Interviewer: The target is the cytochrome c oxidase copper chaperone Cox17, from leotiomyceta: MSWLFGSSSDKAAPAPAEPQTKPAQTDKPKPCCVCKDEKTARDDCMLFSKSDDPAKECQSMIDQYKTCMAGFGFKV

The starting antibody Fv, numbered sequentially along each chain, is: VH: QITLKESGPTLVKPTQTLTLTCTVSGFSLTSYWVHWIRQPPGKALEWLGVISFLGDADYNAAFMSRLTITKDNSKNQVVLTMNNMDPVDTATYYCARKGGSGGELLYWGQGTLVTVSS VL: DIQMTQSPSSLSASVGDRVTITCKASQDIYNYLAWYQQKPGKAPKLLIYDATSLQTGVPDRFSGSGYGTDFTFTISSLQPEDIATYFCQQFYRLRMTFGQGTKLEIK

Folding the sequences together gives this model.
């Protein structure tokens, strides 16, 4: 989510009012609560993998989740 | 040899915060998820949550308001923090890891009994 | 949540007996079910994974069967060292759930 779009589209309770505020929103989404489809896809791929190296098999799902989280400003 | 071991206080008072550390050996935390499970005396096992190989966590909804799981990959440590402990939280706490390609829990720590009492 | 209902809650049998424990899932979990043995004061030990697969190092008197919602765990000839509590567990979802356990005693 870019800060140009800071308002109401996904929300949860506010974080404590410390530091960083970008544009202004006490209703920023939490890491638990965004990218759910991408997280579910990664989780299912890893959970049901029969590979000796599940992370390699699931790399595209891992990358999609990381990319989605980065769009919300979360490092994974 | 793959091992997990829980450590931390064995007695906490109601309302206090519990912090438990799971120290792992024989595998990398960047490759495997680590689960936390508890067992109240004489009762069923109860899944608390998991931390992924990437460091994001998922929690049992019944606990998510007061439960945090974090890790330090370089120290081989996974940390469970549970706020506002109550006597009903008295249990043996385990960390565990899945086996190879299955989702079942093959490797368990020995467990640590945490008693919550005034 | 996927509830796991285990039966019976306790069981008493003689050495050499065939012992059967059942576990029912509240929804289809396919074959994503495990069975554990737990002795007092110890962590659970994995016996069976994927409903029917015997974990390495586990004696072949232990077996599992079932698919979907109804699962059975069997000890073909009970041994004295098999005194324990036995649990089923689904791993179809990341949020795991466990049966309440069956306490097995020797007569």
């Amino acid at each position: 989510m870019s800060w140009l779009f800071g308002s109401s589209s996904d929300k949860a309770a506010p974080a404590p009012a410390e530091p960083q505020t970008k544009p202004a929103q006490t209703d920023k989404p939490k890491p638990c609560c965004v990218c759910k489809d991408e997280k579910t896809a990664r989780d299912d791929c890893m959970l049901f993998s029969k590979s000796d190296d599940p992370a390699k098999e699931c790399q595209s799902m891992i990358d999609q989740y990381k990319t989605c989280m980065a769009g919300f400003g979360f490092k994974v | 040899q793959i091992t997990l071991k829980e450590s931390g206080p064995t007695l906490v008072k109601p309302t206090q915060t519990l912090t438990l550390t799971c120290t792992v050996s024989g595998f990398s935390l960047t490759s495997y998820w680590v689960h936390w499970i508890r067992q109240p005396p004489g009762k069923a096992l109860e899944w608390l949550g998991v931390i992924s190989f990437l460091g994001d966590a998922d929690y049992n909804a019944a606990f998510m308001s007061r439960l945090t799981i974090t890790k330090d990959n370089s120290k081989n440590q996974v940390v469970l923090t549970m706020n506002n402990m109550d006597p009903v939280d008295t249990a043996t706490y385990y960390c565990a890891r899945k086996g190879g390609s299955g989702g079942e829990l093959l490797y368990w720590g020995q467990g640590t009994l945490v008693t919550v009492s005034s | 949540d996927i509830q796991m209902t285990q039966s019976p809650s306790s069981l008493s049998a003689s050495v050499g007996d065939r012992v059967t424990i059942t576990c029912k899932a509240s929804q289809d979990i396919y074959n994503y079910l495990a069975w554990y043995q737990q002795k007092p004061g110890k962590a659970p030990k994995l016996l069976i994974y994927d409903a029917t697969s015997l974990q390495t190092g586990v004696p072949d008197r232990f077996s599992g069967s079932g698919y979907g919602t109804d699962f059975t765990f069997t000890i073909s000839s009970l041994q004295p060292e098999d005194i324990a509590t036995y649990f089923c567990q689904q791993f179809y979802r990341l949020r795991m759930t466990f049966g309440q356990g069956t306490k097995l005693e020797i007569k």

Designer: Every structure here, and every gain, loss or lack of change, is computed rather than measured.

Interviewer: The first trial is light-chain R93I, in CDR-L3, where arginine only grazes the target's Leu47. What happens?

Designer: The predicted effect is negative, so the start remains the running best. The variant cannot be placed reliably on the target, and so faint an original contact does not explain the loss.

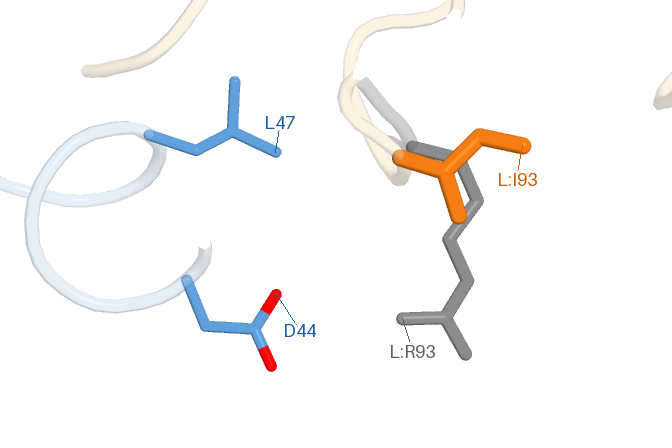
Light-chain R93I is shown near target Asp44 and Leu47, with the old side chain gray, the new one orange and the target's residues blue. In every panel, a dashed line is a polar contact in that particular model; some don't hold up in repeat predictions, and the text doesn't count them.

Interviewer: What about heavy-chain S52R with light-chain R93V? The serine, in CDR-H2, brushes target Arg42, while the arginine brushes target Leu47.

Designer: The pair is predicted to bind worse, with no dependable pose. A new arginine might repel Arg42, but replacing light-chain Arg93 alone is also unfavorable, so either change could be responsible.

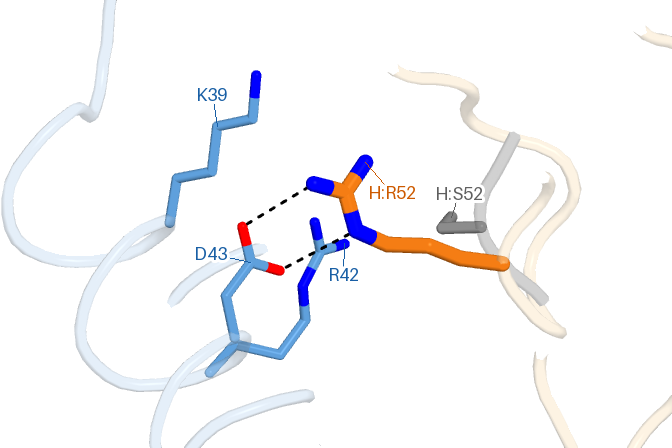
Heavy-chain S52R is shown with target Lys39, Arg42 and Asp43.

Interviewer: Next comes heavy-chain L54V with light-chain Y32F. The CDR-H2 leucine rests against target Arg42, Ile62 and Lys66, and the CDR-L1 tyrosine against target Phe48.

Designer: The predicted effect is negative, and the new contacts are uncertain. Valine may be too short to span the patch that leucine covers, though the loss of the tyrosine's hydroxyl could also matter.

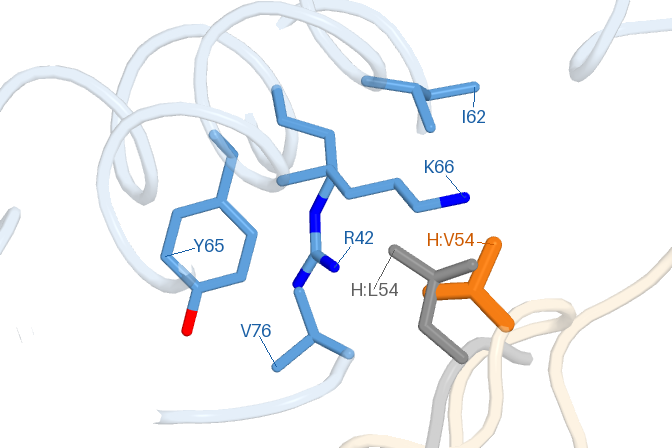
Heavy-chain L54V is shown among target Arg42, Ile62, Tyr65, Lys66 and Val76.

Interviewer: In CDR-H3, heavy-chain Ser101 lies against target Lys50. What does S101Q do?

Designer: Predicted binding is about the same, and serine stays. Glutamine offers a longer polar side chain, but the model does not settle where it goes.

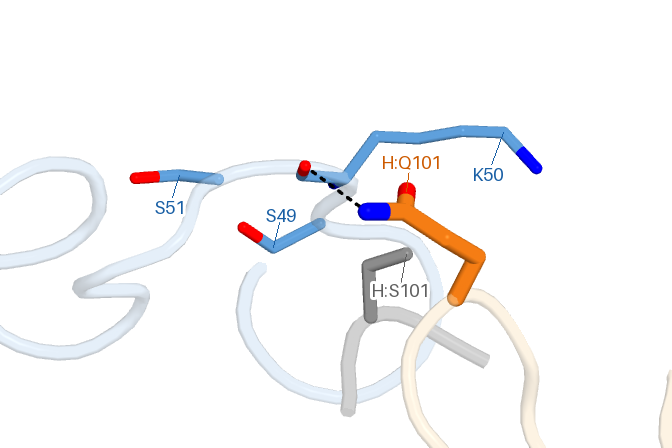
Heavy-chain S101Q is shown beside target Ser49, Lys50 and Ser51.

Interviewer: And heavy-chain W33Q/S101W? That replaces the CDR-H1 tryptophan lying against target Asp43, along with the same serine by Lys50.

Designer: This variant is predicted to bind worse, and its placement is unclear. Glutamine may give up useful ring contact with the target's helix, or tryptophan may crowd the target's loop; the trial cannot separate them.

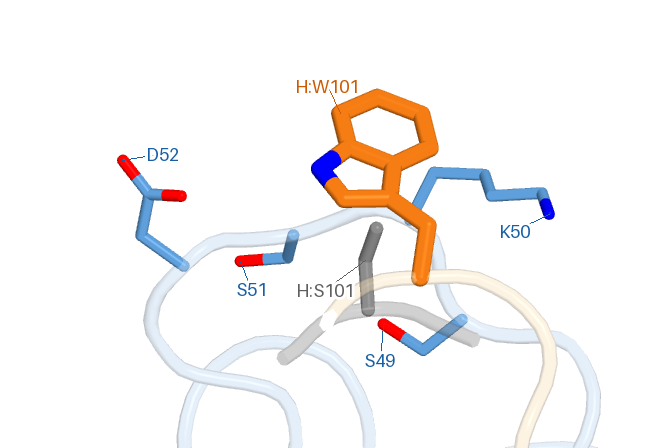
Heavy-chain S101W is overlaid on the earlier design's pose, near target Ser49, Lys50, Ser51 and Asp52.

Interviewer: Take heavy-chain F53Y with light-chain F91A. The first phenylalanine, in CDR-H2, contacts target Arg42, Met46 and Ile62; the second, in CDR-L3, just reaches target Leu47 and Phe48.

Designer: The predicted effect is strongly positive, and this becomes the running best. The tyrosine hydrogen-bonds to Arg42 and lies against it and Met46, while the alanine still skims Leu47 and Phe48. The binder repositions: heavy-chain Trp33 and Lys98 now meet Leu47, and heavy-chain Ser101 hydrogen-bonds to the Phe48 backbone. Removing a bulky light-chain ring may let the heavy chain settle closer, but neither change can take the credit alone.

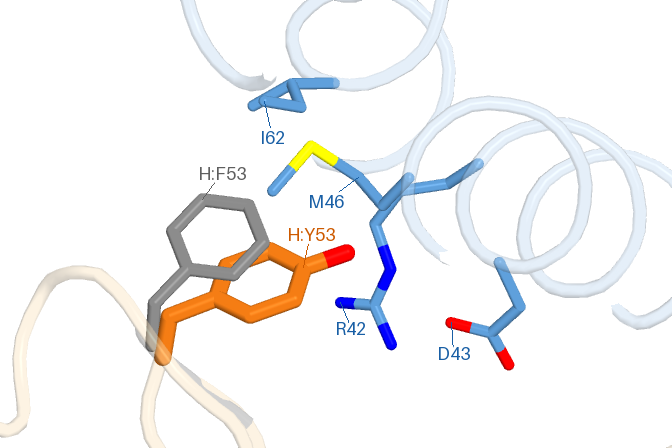
Heavy-chain F53Y is shown with target Arg42, Asp43, Met46 and Ile62.

Interviewer: On that design, how does heavy-chain G102L with light-chain Y32V fare? The CDR-H3 glycine shares a backbone hydrogen bond with target Leu47, and the tyrosine sits against target Phe48.

Designer: It is predicted to bind far worse, and no trustworthy pose emerges. Glycine allows close approaches and backbone angles that leucine does not, so that bond may be disrupted. Valine may also cover Phe48 poorly.

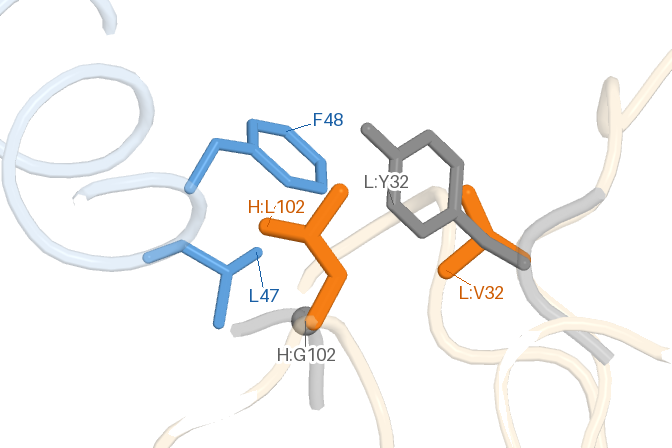
Heavy-chain G102L and light-chain Y32V are overlaid on the earlier design's pose, beside target Leu47 and Phe48.

Interviewer: Now consider heavy-chain Y53V with light-chain Y92S. The first tyrosine bonds to target Arg42 and touches Met46; the second, in CDR-L3, leans on target Phe48.

Designer: The predicted effect is positive, and both changes join the running best. Valine contacts target Ala55, while serine only grazes Leu47 and Phe48. As the pose moves, heavy-chain Ser31 gains hydrogen bonds to target Asp53 and the Ala55 backbone, and heavy-chain Tyr32 gains one to the target's Asp52 backbone.

In exchange, heavy-chain Trp33 leaves Leu47, heavy-chain Leu54 leaves Arg42, and heavy-chain Asp56 loses its salt bridge to target Lys39. Together, the smaller side chains seem to let CDR-H1 reach the target's acidic loop.

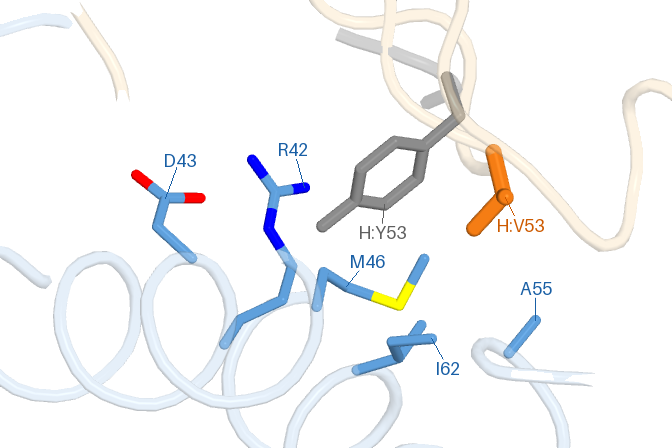
Heavy-chain Y53V is shown with target Arg42, Asp43, Met46, Ala55 and Ile62.

Interviewer: What about heavy-chain S101T with light-chain L94I? The serine now skims target Ser49 and Lys50, and the CDR-L3 leucine skims target Asp43 and Leu47.

Designer: The predicted effect is neutral, so neither is kept. Isoleucine sits more snugly against Asp43 and Leu47, while threonine brushes the target from Leu47 to Lys50. The extra contact brings no evident benefit.

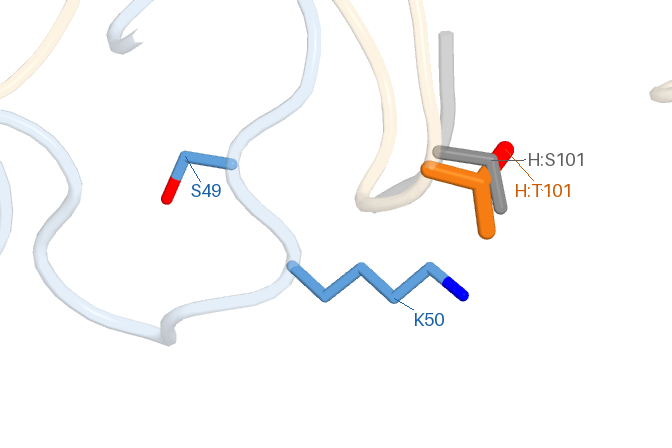
Heavy-chain S101T is shown near target Ser49 and Lys50, with the old binder overlaid on the new pose.

Interviewer: Heavy-chain S31E comes with light-chain Y32F. The serine bonds to target Asp53 and Ala55, and the tyrosine still touches target Phe48. What is the result?

Designer: A large negative effect is predicted. In the altered pose, glutamate has no lasting target contact, heavy-chain Val53 leaves Ala55, and the phenylalanine lands on target Arg42, Met46 and Ile62. A longer, negative side chain may be repelled by the acidic loop, although this trial does not isolate it.

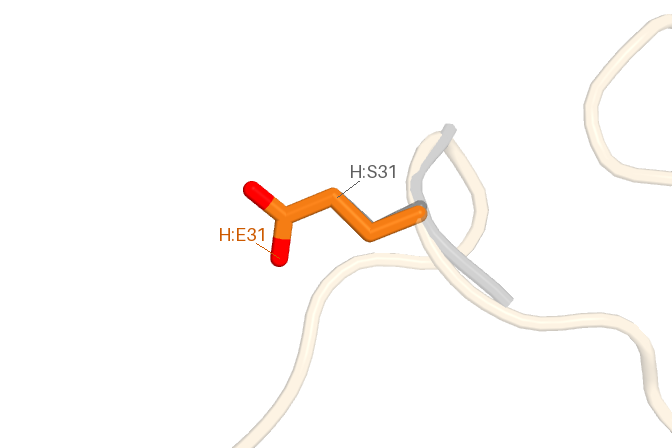
Heavy-chain S31E is shown with the old binder overlaid on the new pose and no target residue close enough to draw.

Interviewer: Heavy-chain Asp56, in CDR-H2, forms a salt bridge with target Arg42. What follows from D56N?

Designer: The design is predicted to bind far worse. Its pose is unresolved, but asparagine is nearly the same size as aspartate and lacks the charge, which suggests that attraction to Arg42 is an important anchor.

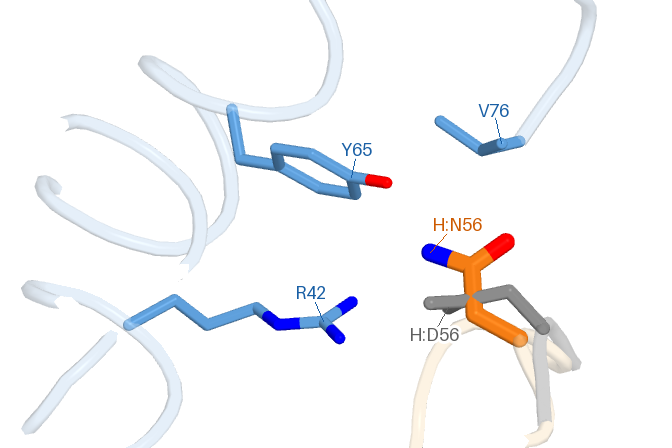
Heavy-chain D56N is overlaid on the earlier design's pose, near target Arg42, Tyr65 and Val76.

Interviewer: And heavy-chain W33Y? In the running best, that tryptophan covers target Arg42, Asp43 and Met46.

Designer: It is predicted to bind better and becomes the running best. Tyrosine keeps the Met46 contact and hydrogen-bonds to Arg42 and Asp43, while heavy-chain Val53 moves from target Ala55 to Ile62. A hydroxyl can both accept and donate hydrogen bonds, which suits that charged pair, but the smaller ring could equally explain the gain.

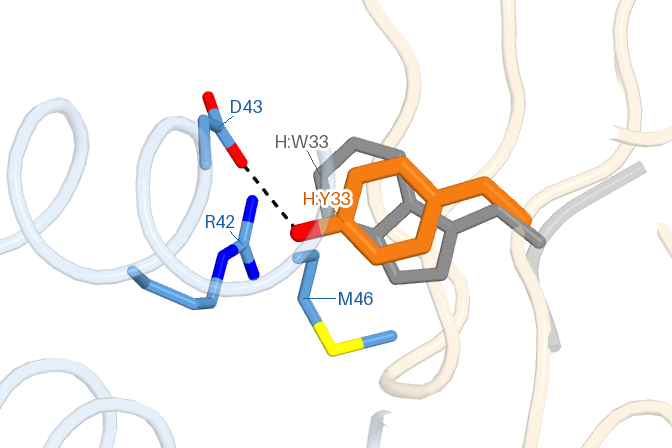
Heavy-chain W33Y is shown against target Arg42, Asp43 and Met46.

Interviewer: How about heavy-chain S31N/S52D? Ser31 holds its bonds to target Asp53 and Ala55, and Ser52 is just within reach of target Arg42.

Designer: Here the predicted effect is negative. Asparagine touches Ala55 but loses both hydrogen bonds. The new aspartate forms a salt bridge with Arg42 while heavy-chain Asp56 loses its own, so one bridge merely replaces another. Heavy-chain Tyr33 gains packing against target Asp43 and heavy-chain Gly103 a backbone bond to target Leu47, apparently too little to compensate.

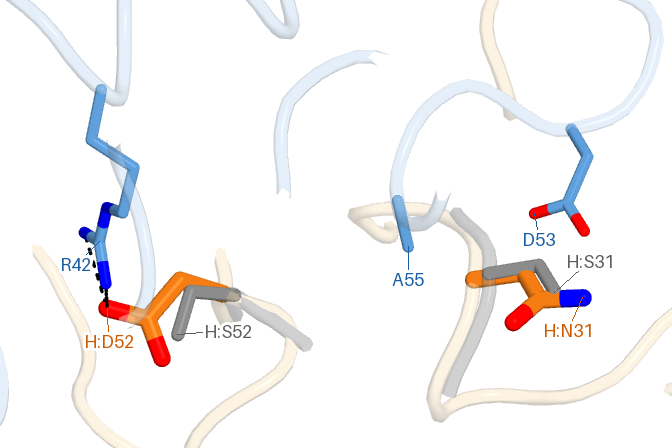
Heavy-chain S31N/S52D is shown with target Arg42, Asp53 and Ala55.

Interviewer: Next is heavy-chain S101G with light-chain Y32N. The serine hardly touches target Lys50, and the tyrosine rests on target Phe48.

Designer: Predicted binding is essentially unchanged, and the running best stands. Asparagine still contacts Phe48, glycine skims the target from Leu47 to Lys50, and heavy-chain Gly103 gains a backbone bond to Leu47. A ring at light-chain position 32 therefore seems dispensable, at least in this pairing.

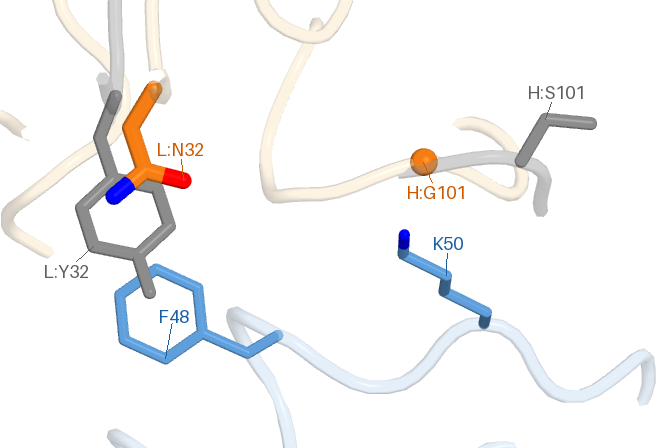
Heavy-chain S101G and light-chain Y32N are shown with target Phe48 and Lys50.

Interviewer: Heavy-chain Lys98, in CDR-H3, lies along target Leu47 and hydrogen-bonds to the target's Ser49 backbone. What does K98R do?

Designer: It makes little predicted difference, so lysine stays. Arginine's branched tip bonds to the backbone of target Met46, Leu47 and Ser49, but heavy-chain Ser31 loses its backbone bond to target Ala55. The gains and losses may cancel.

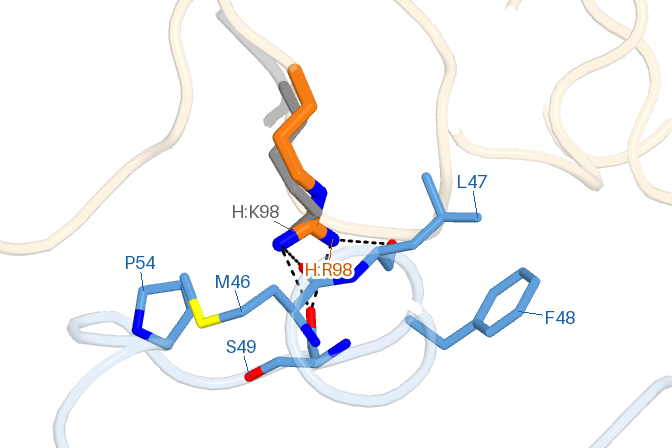
Heavy-chain K98R is shown among target Met46, Leu47, Phe48, Ser49 and Pro54.

Interviewer: What about heavy-chain Y33F? The tyrosine hydrogen-bonds to target Arg42 and Asp43 and rests on Met46.

Designer: The prediction is about level, and tyrosine is retained. Phenylalanine keeps the Met46 contact without either hydrogen bond. That suggests tyrosine's advantage over tryptophan comes mainly from the fit of a smaller ring.

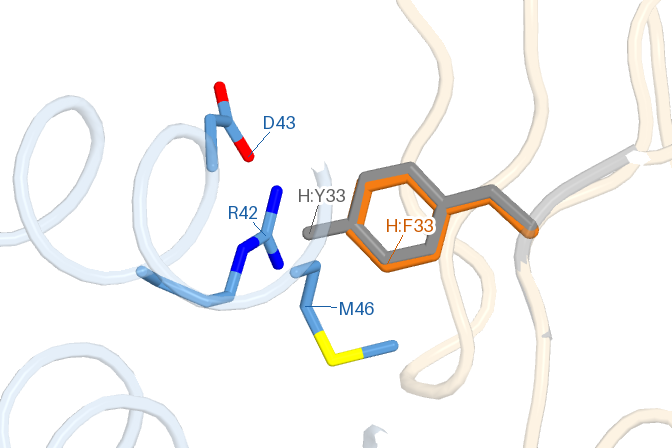
Heavy-chain Y33F is shown beside target Arg42, Asp43 and Met46.

Interviewer: Which design ranks highest overall?

Designer: The one with heavy-chain W33Y/F53V and light-chain F91A/Y92S. It is predicted to bind far better than the start, with a confidently modelled interface. Its sequence is: VH: QITLKESGPTLVKPTQTLTLTCTVSGFSLTSYYVHWIRQPPGKALEWLGVISVLGDADYNAAFMSRLTITKDNSKNQVVLTMNNMDPVDTATYYCARKGGSGGELLYWGQGTLVTVSS VL: DIQMTQSPSSLSASVGDRVTITCKASQDIYNYLAWYQQKPGKAPKLLIYDATSLQTGVPDRFSGSGYGTDFTFTISSLQPEDIATYFCQQASRLRMTFGQGTKLEIK

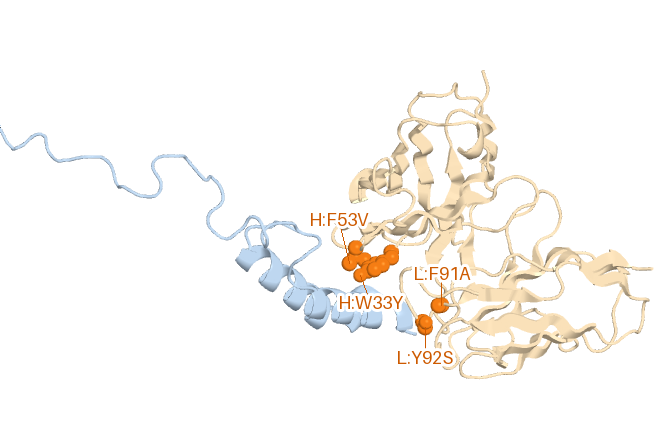
The whole final complex is shown with the target pale blue, the binder pale orange and the side chains that differ from the start as orange spheres.

Interviewer: What does this target want from a binder?

Designer: The predictions favor an interface carried mostly by the heavy chain. The clearest preferences there, each backed by single changes, are negatively charged Asp56 facing target Arg42 and a single aromatic ring at position 33 against target Met46. In the model, heavy-chain Asp58 also pairs with target Lys39, heavy-chain Val53 meets target Ile62, and heavy-chain Leu54 supplies hydrophobic cover for target Ile62, Tyr65, Lys66 and Val76.

Around the target's loop, they favor small, polar heavy-chain Ser31 bonding to Asp53 and Ala55, heavy-chain Tyr32 reaching the Asp52 backbone, and lysine or arginine at heavy-chain position 98 reaching the Ser49 backbone. Small residues at light-chain positions 91 and 92 are favored too, though each is seen only alongside a change at heavy-chain position 53.

The predictions argue most directly against neutralizing heavy-chain Asp56, and also against isoleucine in place of light-chain Arg93. Paired changes suggest caution about enlarging heavy-chain Ser31 or Gly102, charging heavy-chain Ser52, or shortening heavy-chain Leu54. Added contacts alone do not ensure better predicted binding, especially when they displace existing ones.